Q: The target is an acetyltransferase from Gammaproteobacteria, with this sequence: MEIVKARIEQLDVISPLFDAYRVFYGQESNLSVAREFIESRLNNNESVIFLALDDEGNGLGFTQLYPSFSSVSAARTWVLNDLFVSDTARRQGVAKKLMDAAKDMGLEDKVKGLALETAESNKNAQKLYESLGYERESGTYHYFLQLQANHTV

The starting minibinder is: QRLSELLRESGEVARGLGGRPPDEATKDGLGDYSNQFLILYDDSDEEDDPDLPKAFRYAGLYVLFRRPEDRAEAERLIASVRNPEYRRQLEAML

Modelled complex:
Amino acid sequence: MEIVKARIEQLDVISPLFDAYRVFYGQESNLSVAREFIESRLNNNESVIFLALDDEGNGLGFTQLYPSFSSVSAARTWVLNDLFVSDTARRQGVAKKLMDAAKDMGLEDKVKGLALETAESNKNAQKLYESLGYERESGTYHYFLQLQANHTV
Amino acid sequence: QRLSELLRESGEVARGLGGRPPDEATKDGLGDYSNQFLILYDDSDEEDDPDLPKAFRYAGLYVLFRRPEDRAEAERLIASVRNPEYRRQLEAML
Repeated sequence: MEIVKARIEQLDVISPLFDAYRVFYGQESNLSVAREFIESRLNNNESVIFLALDDEGNGLGFTQLYPSFSSVSAARTWVLNDLFVSDTARRQGVAKKLMDAAKDMGLEDKVKGLALETAESNKNAQKLYESLGYERESGTYHYFLQLQANHTV
Repeated sequence: QRLSELLRESGEVARGLGGRPPDEATKDGLGDYSNQFLILYDDSDEEDDPDLPKAFRYAGLYVLFRRPEDRAEAERLIASVRNPEYRRQLEAML
């Protein structure tokens, strides 16, 4: 198994994995939407994707990180936004290796740190991330303004 | 342990739906459980049982989309799952 920083040449390996990830979250399978989204992120340098490959070049999983910043610290950060392991993976610790690659990138680039979000009810995810050195933050609310739900009543 | 907890929690969400399709918040929660199950199974010392992650996948698809073919495939795969506790927990999702 090999972990690579994905380039556009791996688009056709990543796209089915991202489509499967979206389906887990209740989206209908749509490979062209998945492909176009990943293509745009890579072509515009808007994300970094680490891809796990088996010895035959098949995709085993991926993680996608979005660049972010701490203005007060005047520093770069990464948001680890997506982490996915295929149901065809052979129990090789794919997720840990992907997260290690993301951490190594952050260390090499000397960013302030990596951020992620998980549900308050999800104790297993919380324990996993804490075991990897993440610390839970508190004291802020997250707000969202919906802009795409158009209703002309 | 952790796998059993995820299966139990997924079953609780499925029962709360009462056969209805999930709303957006419930889809997010189900996606998190499905994704974490694959991650934890991949990193586990569990006995190798390739039907287990597949059974969970199809059970999850049935909860999300209520397609009879996904239920049928889940039932077929669950019957082959080696761990009886996991079989029972997966059945609770259907």

A: All structures and binding effects discussed here are computed, not measured.

Q: How do the binder swaps N35Q and D45E fare in the first round?

A: Predicted binding is essentially unchanged, so the start remains the incumbent. In helix 2, Gln35 keeps the hydrogen bond Asn35 makes to the target's Leu83 backbone and adds contact with target Phe24, Tyr25 and Phe84. Either acid at loop position 45 only grazes target Arg91.

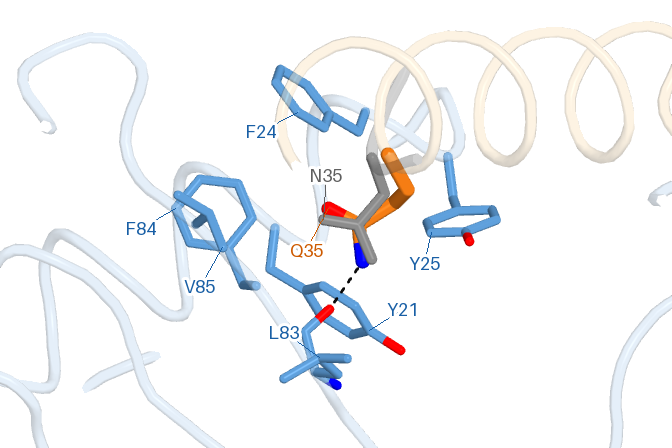
N35Q near target Phe24, Tyr25, Leu83 and Phe84, with the old side chain gray, the new one orange and target residues blue. Throughout, dashed lines are the polar contacts of just the one model drawn; the text goes by what most predictions agree on, which may be fewer bonds.

Q: What about R2D with F65I?

A: The pair is predicted to be neutral and is dropped. In helix 1, Asp2 rests against target Asn124 as arginine does, and adds a salt bridge to target Lys127. In helix 3, Ile65 loses the phenylalanine's contacts with target Val23, Gly26, Gln27 and Glu28. A gain and a loss may be cancelling.

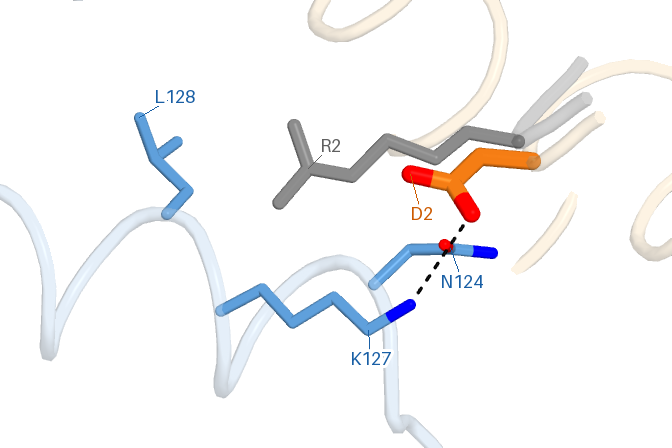
R2D beside target Asn124, Lys127 and Leu128.

Q: And R2D with G31A?

A: This ranks far worse, and the binder cannot be placed reliably on the target. In the incumbent, Gly31 of helix 2 shares a backbone-to-backbone hydrogen bond with target Phe24. So close an approach may leave no room for a methyl group, though this round does not isolate G31A.

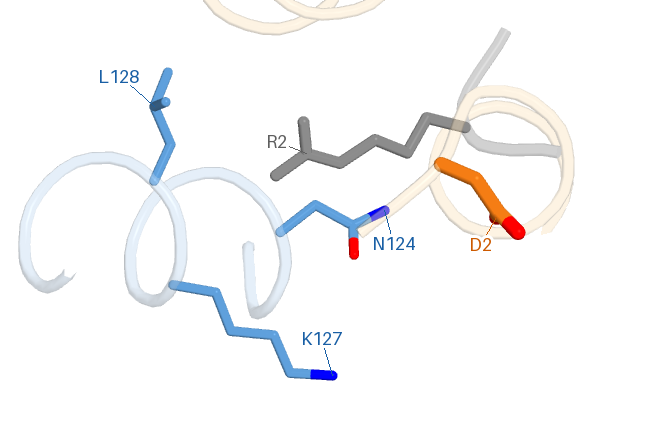
R2D with target Asn124, Lys127 and Leu128 drawn.

Q: What does R2D do alone?

A: Predicted binding is improved, making this the incumbent. Old and new residues both touch target Asn124, so the contacts don't explain the gain. An acid plausibly suits nearby target Lys127 better than arginine does, although no salt bridge appears here. The result also points to F65I and G31A as the liabilities in the earlier pairs.

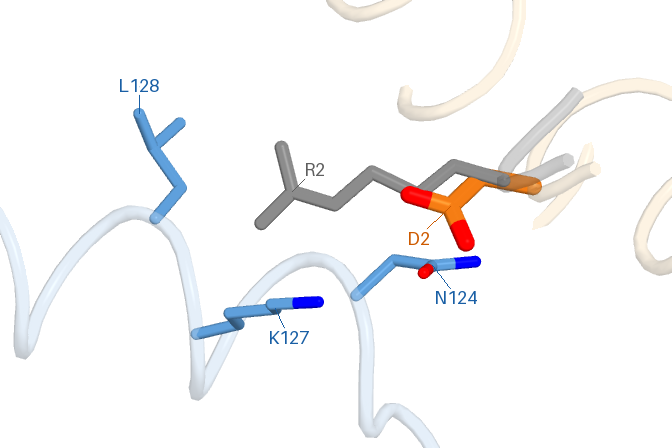
R2D and the target's Asn124, Lys127 and Leu128.

Q: With Asp2 in place, what comes of K27Q?

A: It is predicted to weaken binding greatly, so Lys27 stays. Both side chains lie against target Gly26 from helix 2, while contact with target Asn122 passes from binder Gln36 to Tyr33. These small shifts don't account for so large a loss; the positive charge may matter.

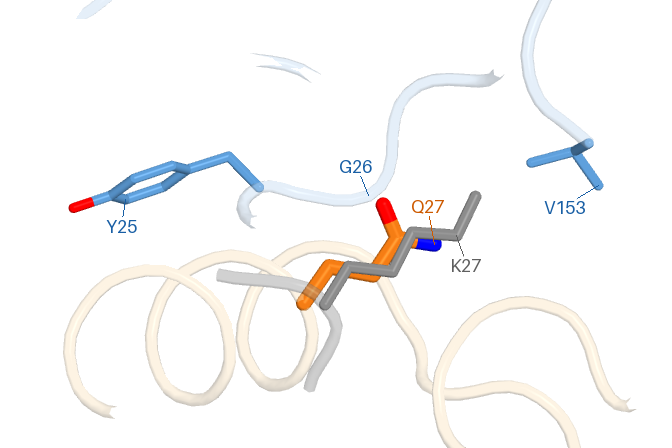
K27Q near target Tyr25, Gly26 and Val153.

Q: How does R57H compare?

A: It ranks worse and is set aside. Arg57, in helix 3, touches target Phe24 and forms a salt bridge with target Asp87. Histidine keeps only the Phe24 contact, suggesting that it is too short to span both residues.

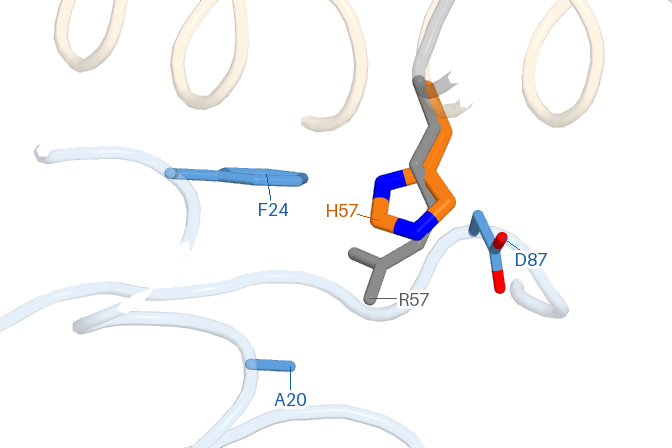
R57H beside target Phe24 and Asp87.

Q: What happens with S34L and G60H together?

A: Predicted binding is greatly improved, and both join the incumbent. Leu34 in helix 2 meets target Phe24, as serine does, but offers more nonpolar surface. In helix 3, Gly60 has no stable contact, whereas His60 leans on that same phenylalanine and hydrogen-bonds to its backbone. Binder Glu5 also gains a hydrogen bond to target Asn124. Enclosing the aromatic ring more fully is a likely explanation, but neither swap can be credited alone.

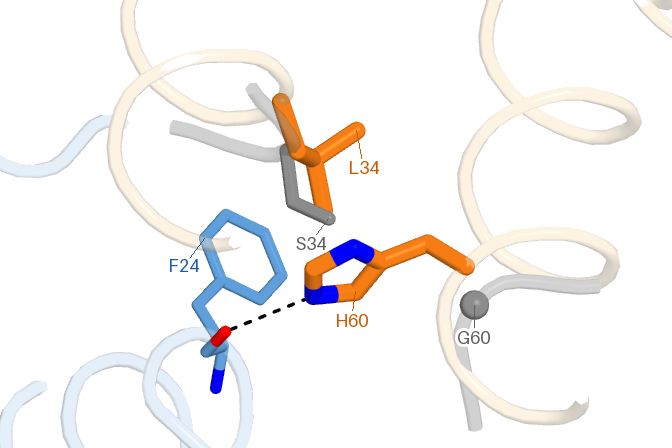
S34L and G60H around target Phe24.

Q: What is the effect of E5H plus N35Y?

A: The pair is predicted to be strongly deleterious and is discarded. His5 in helix 1 loses the glutamate's hydrogen bond to target Asn124, and binder Asp2 and Leu6 also lose touch with that residue. Tyr35 still bonds to the target's Leu83 backbone but gives up contact with target Phe24. The lost bond, the bulky ring or both could be responsible.

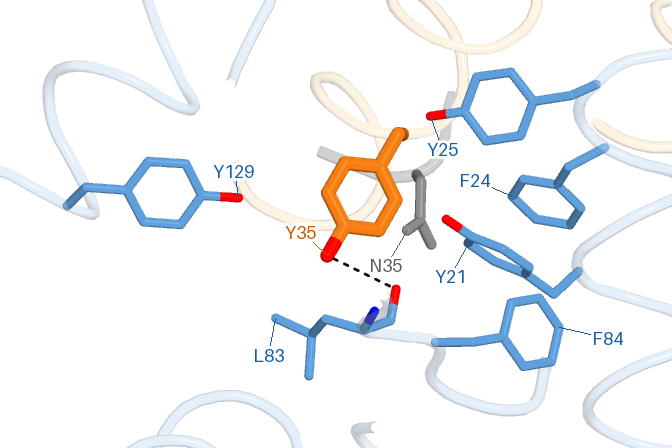
N35Y among target Phe24, Tyr25, Leu83, Phe84 and Tyr129.

Q: And D28R with R57M?

A: This variant ranks better and becomes the incumbent. Position 28 in helix 2 only brushes target Tyr25 with either side chain. Met57 gives up the salt bridge but, unlike histidine, still lies against both target Phe24 and Asp87. Reach may therefore count for more than charge at 57, although the charge reversal at 28 could also contribute.

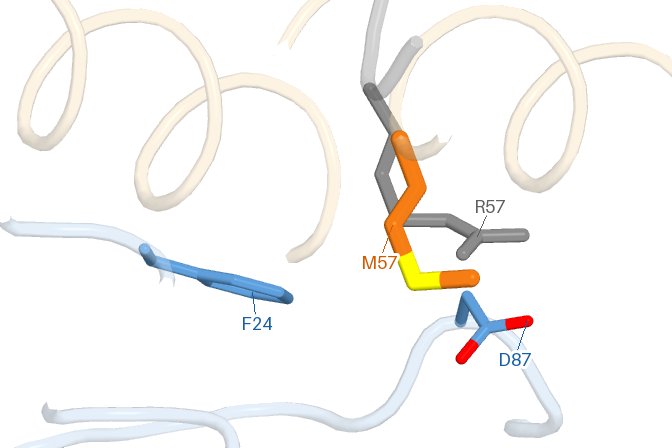
R57M next to target Phe24 and Asp87.

Q: Where does the round with N35F and L38I land?

A: It is far inferior by the score, and neither swap is kept. Phe35 contacts target Leu80, Leu83 and Tyr129, but its ring cannot make the asparagine's hydrogen bond. Further along helix 2, Ile38 trades target Phe24 and Asp87 for Phe84, Val85 and Arg90, while binder Ile39 loses target Val85 and Ala95. The helix seems to sit differently, with new nonpolar contacts failing to compensate.

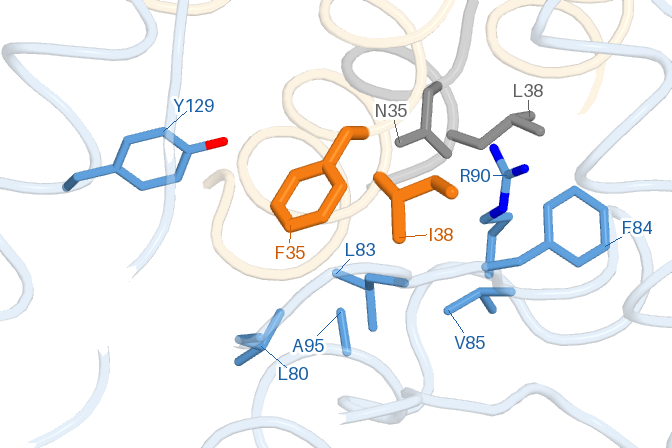
N35F and L38I with target Leu80, Leu83, Phe84, Val85, Arg90 and Tyr129.

Q: What about G31I by itself?

A: Predicted binding is sharply reduced, and no dependable bound arrangement emerges, so glycine stays. Gly31 makes only glancing contact with target Phe24 and Tyr25 in the incumbent. With the alanine result, this suggests that its value lies in taking up so little space.

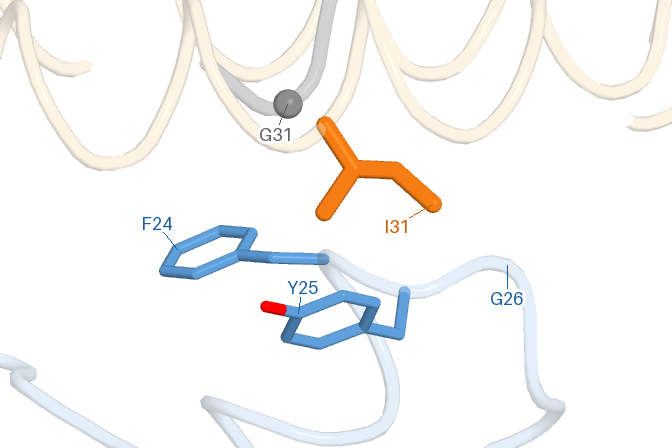
G31I beside target Phe24, Tyr25 and Gly26.

Q: How do D32E and I39D do?

A: They rank far worse, leaving the incumbent in place. Both sit in helix 2. Glu32 touches target Ala119, losing the aspartate's hydrogen bond to target Tyr25 and contact with Asn122. Asp39 leaves the isoleucine's nonpolar patch of target Leu83, Val85 and Ala95, and makes a backbone hydrogen bond with target Asn124. Binder Asn35 loses its bond to Leu83 too. A charge probably suits that patch poorly, but the two effects aren't separated.

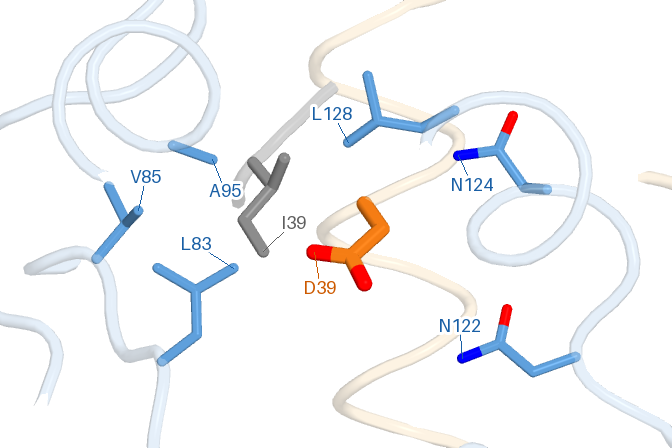
I39D near target Leu83, Val85, Ala95 and Asn124.

Q: What follows from L34I with Y41Q?

A: The combination is predicted to weaken binding and is not carried forward. Ile34 still meets target Phe24. Gln41, in helix 2, loses the tyrosine's hydrogen bond and packing with target Arg91, and binder Ser44 loses a hydrogen bond to that arginine as well. A looser hold on Arg91 may be the cause, though isoleucine's different branching could also matter.

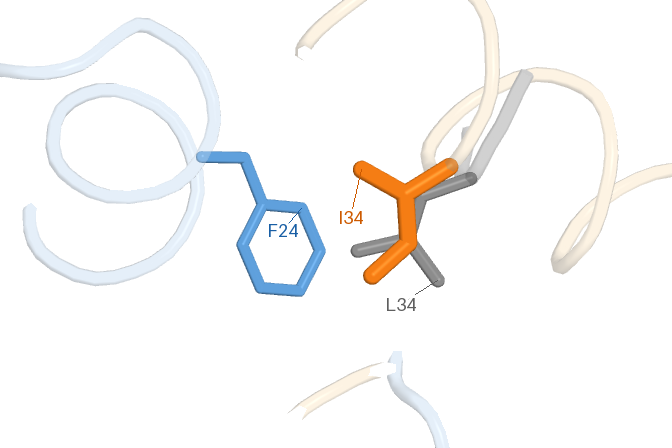
L34I against target Phe24.

Q: And E46D with K54G?

A: These are predicted to be neutral, so the incumbent stands. Loop residue 46 keeps its backbone hydrogen bond with target Arg91, which presumably doesn't depend on side-chain length. Position 54 in helix 3 hardly reaches target Asp87 either way.

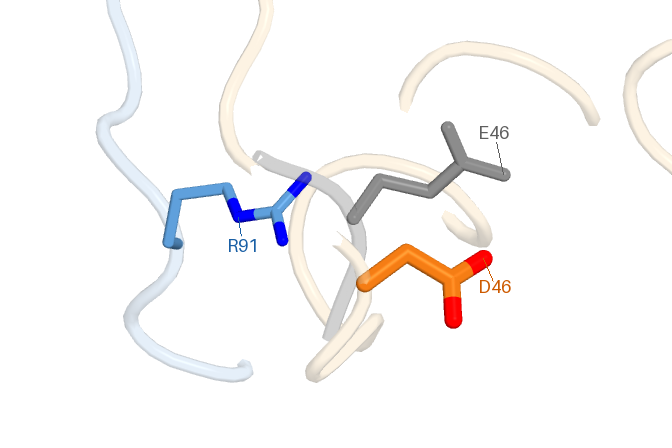
E46D beside target Arg91.

Q: How does L61I fare?

A: Predicted binding is about the same, and leucine stays. In helix 3, Ile61 settles against target Val23, which leucine only skims, but binder Phe65 loses its own contact there. One contact may simply replace another.

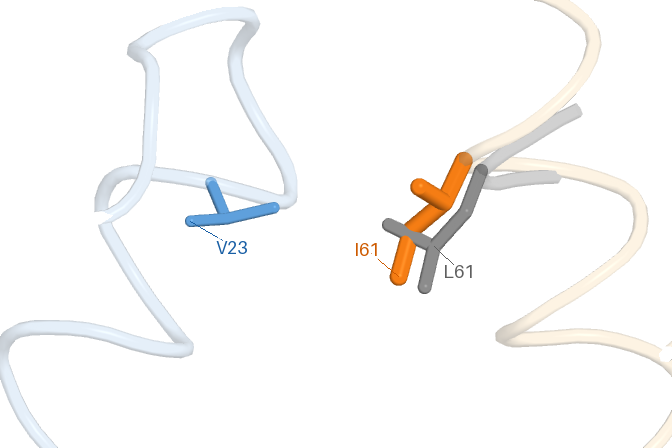
L61I next to target Val23.

Q: Which design ranks best overall?

A: The one carrying R2D, D28R, S34L, R57M and G60H. It ranks far better than the start, and its interface is predicted with confidence.

Its sequence is: QDLSELLRESGEVARGLGGRPPDEATKRGLGDYLNQFLILYDDSDEEDDPDLPKAFMYAHLYVLFRRPEDRAEAERLIASVRNPEYRRQLEAML

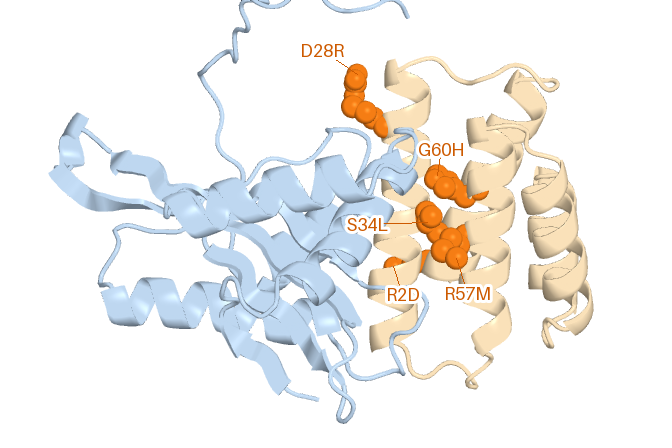
The whole final complex, with the target pale blue, the binder pale orange and side chains that differ from the start as orange spheres.

Q: What does this target want from a binder?

A: The predictions favor surrounding target Phe24 with the binder's nonpolar Leu34, Leu38 and Met57, plus His60, which also bonds to its backbone. Position 57 appears to need enough length to reach target Asp87.

Along binder helix 2, they favor glycine at 31, lysine at 27 and a nonpolar Ile39 against target Leu83, Val85 and Ala95. Polar side chains supply the hydrogen bonds: Asp32 to target Tyr25, an amide at 35 to the target's Leu83 backbone, and Tyr41 to target Arg91. Binder Asp42, never varied, bonds to the target backbone from Arg91 to Val94.

Elsewhere the modelled complex pairs opposite charges: binder Asp2 with target Lys127 and, though untested, binder Asp43 with target Lys96 and binder Arg67 with target Glu28. The binder's aromatic Phe65 also seems worth keeping.

The predictions argue most directly against a larger residue at 31, glutamine at 27 and histidine at 57. On the less certain evidence of paired swaps, they also disfavor aromatic rings at 35, a charge at 39 and giving up the tyrosine at 41.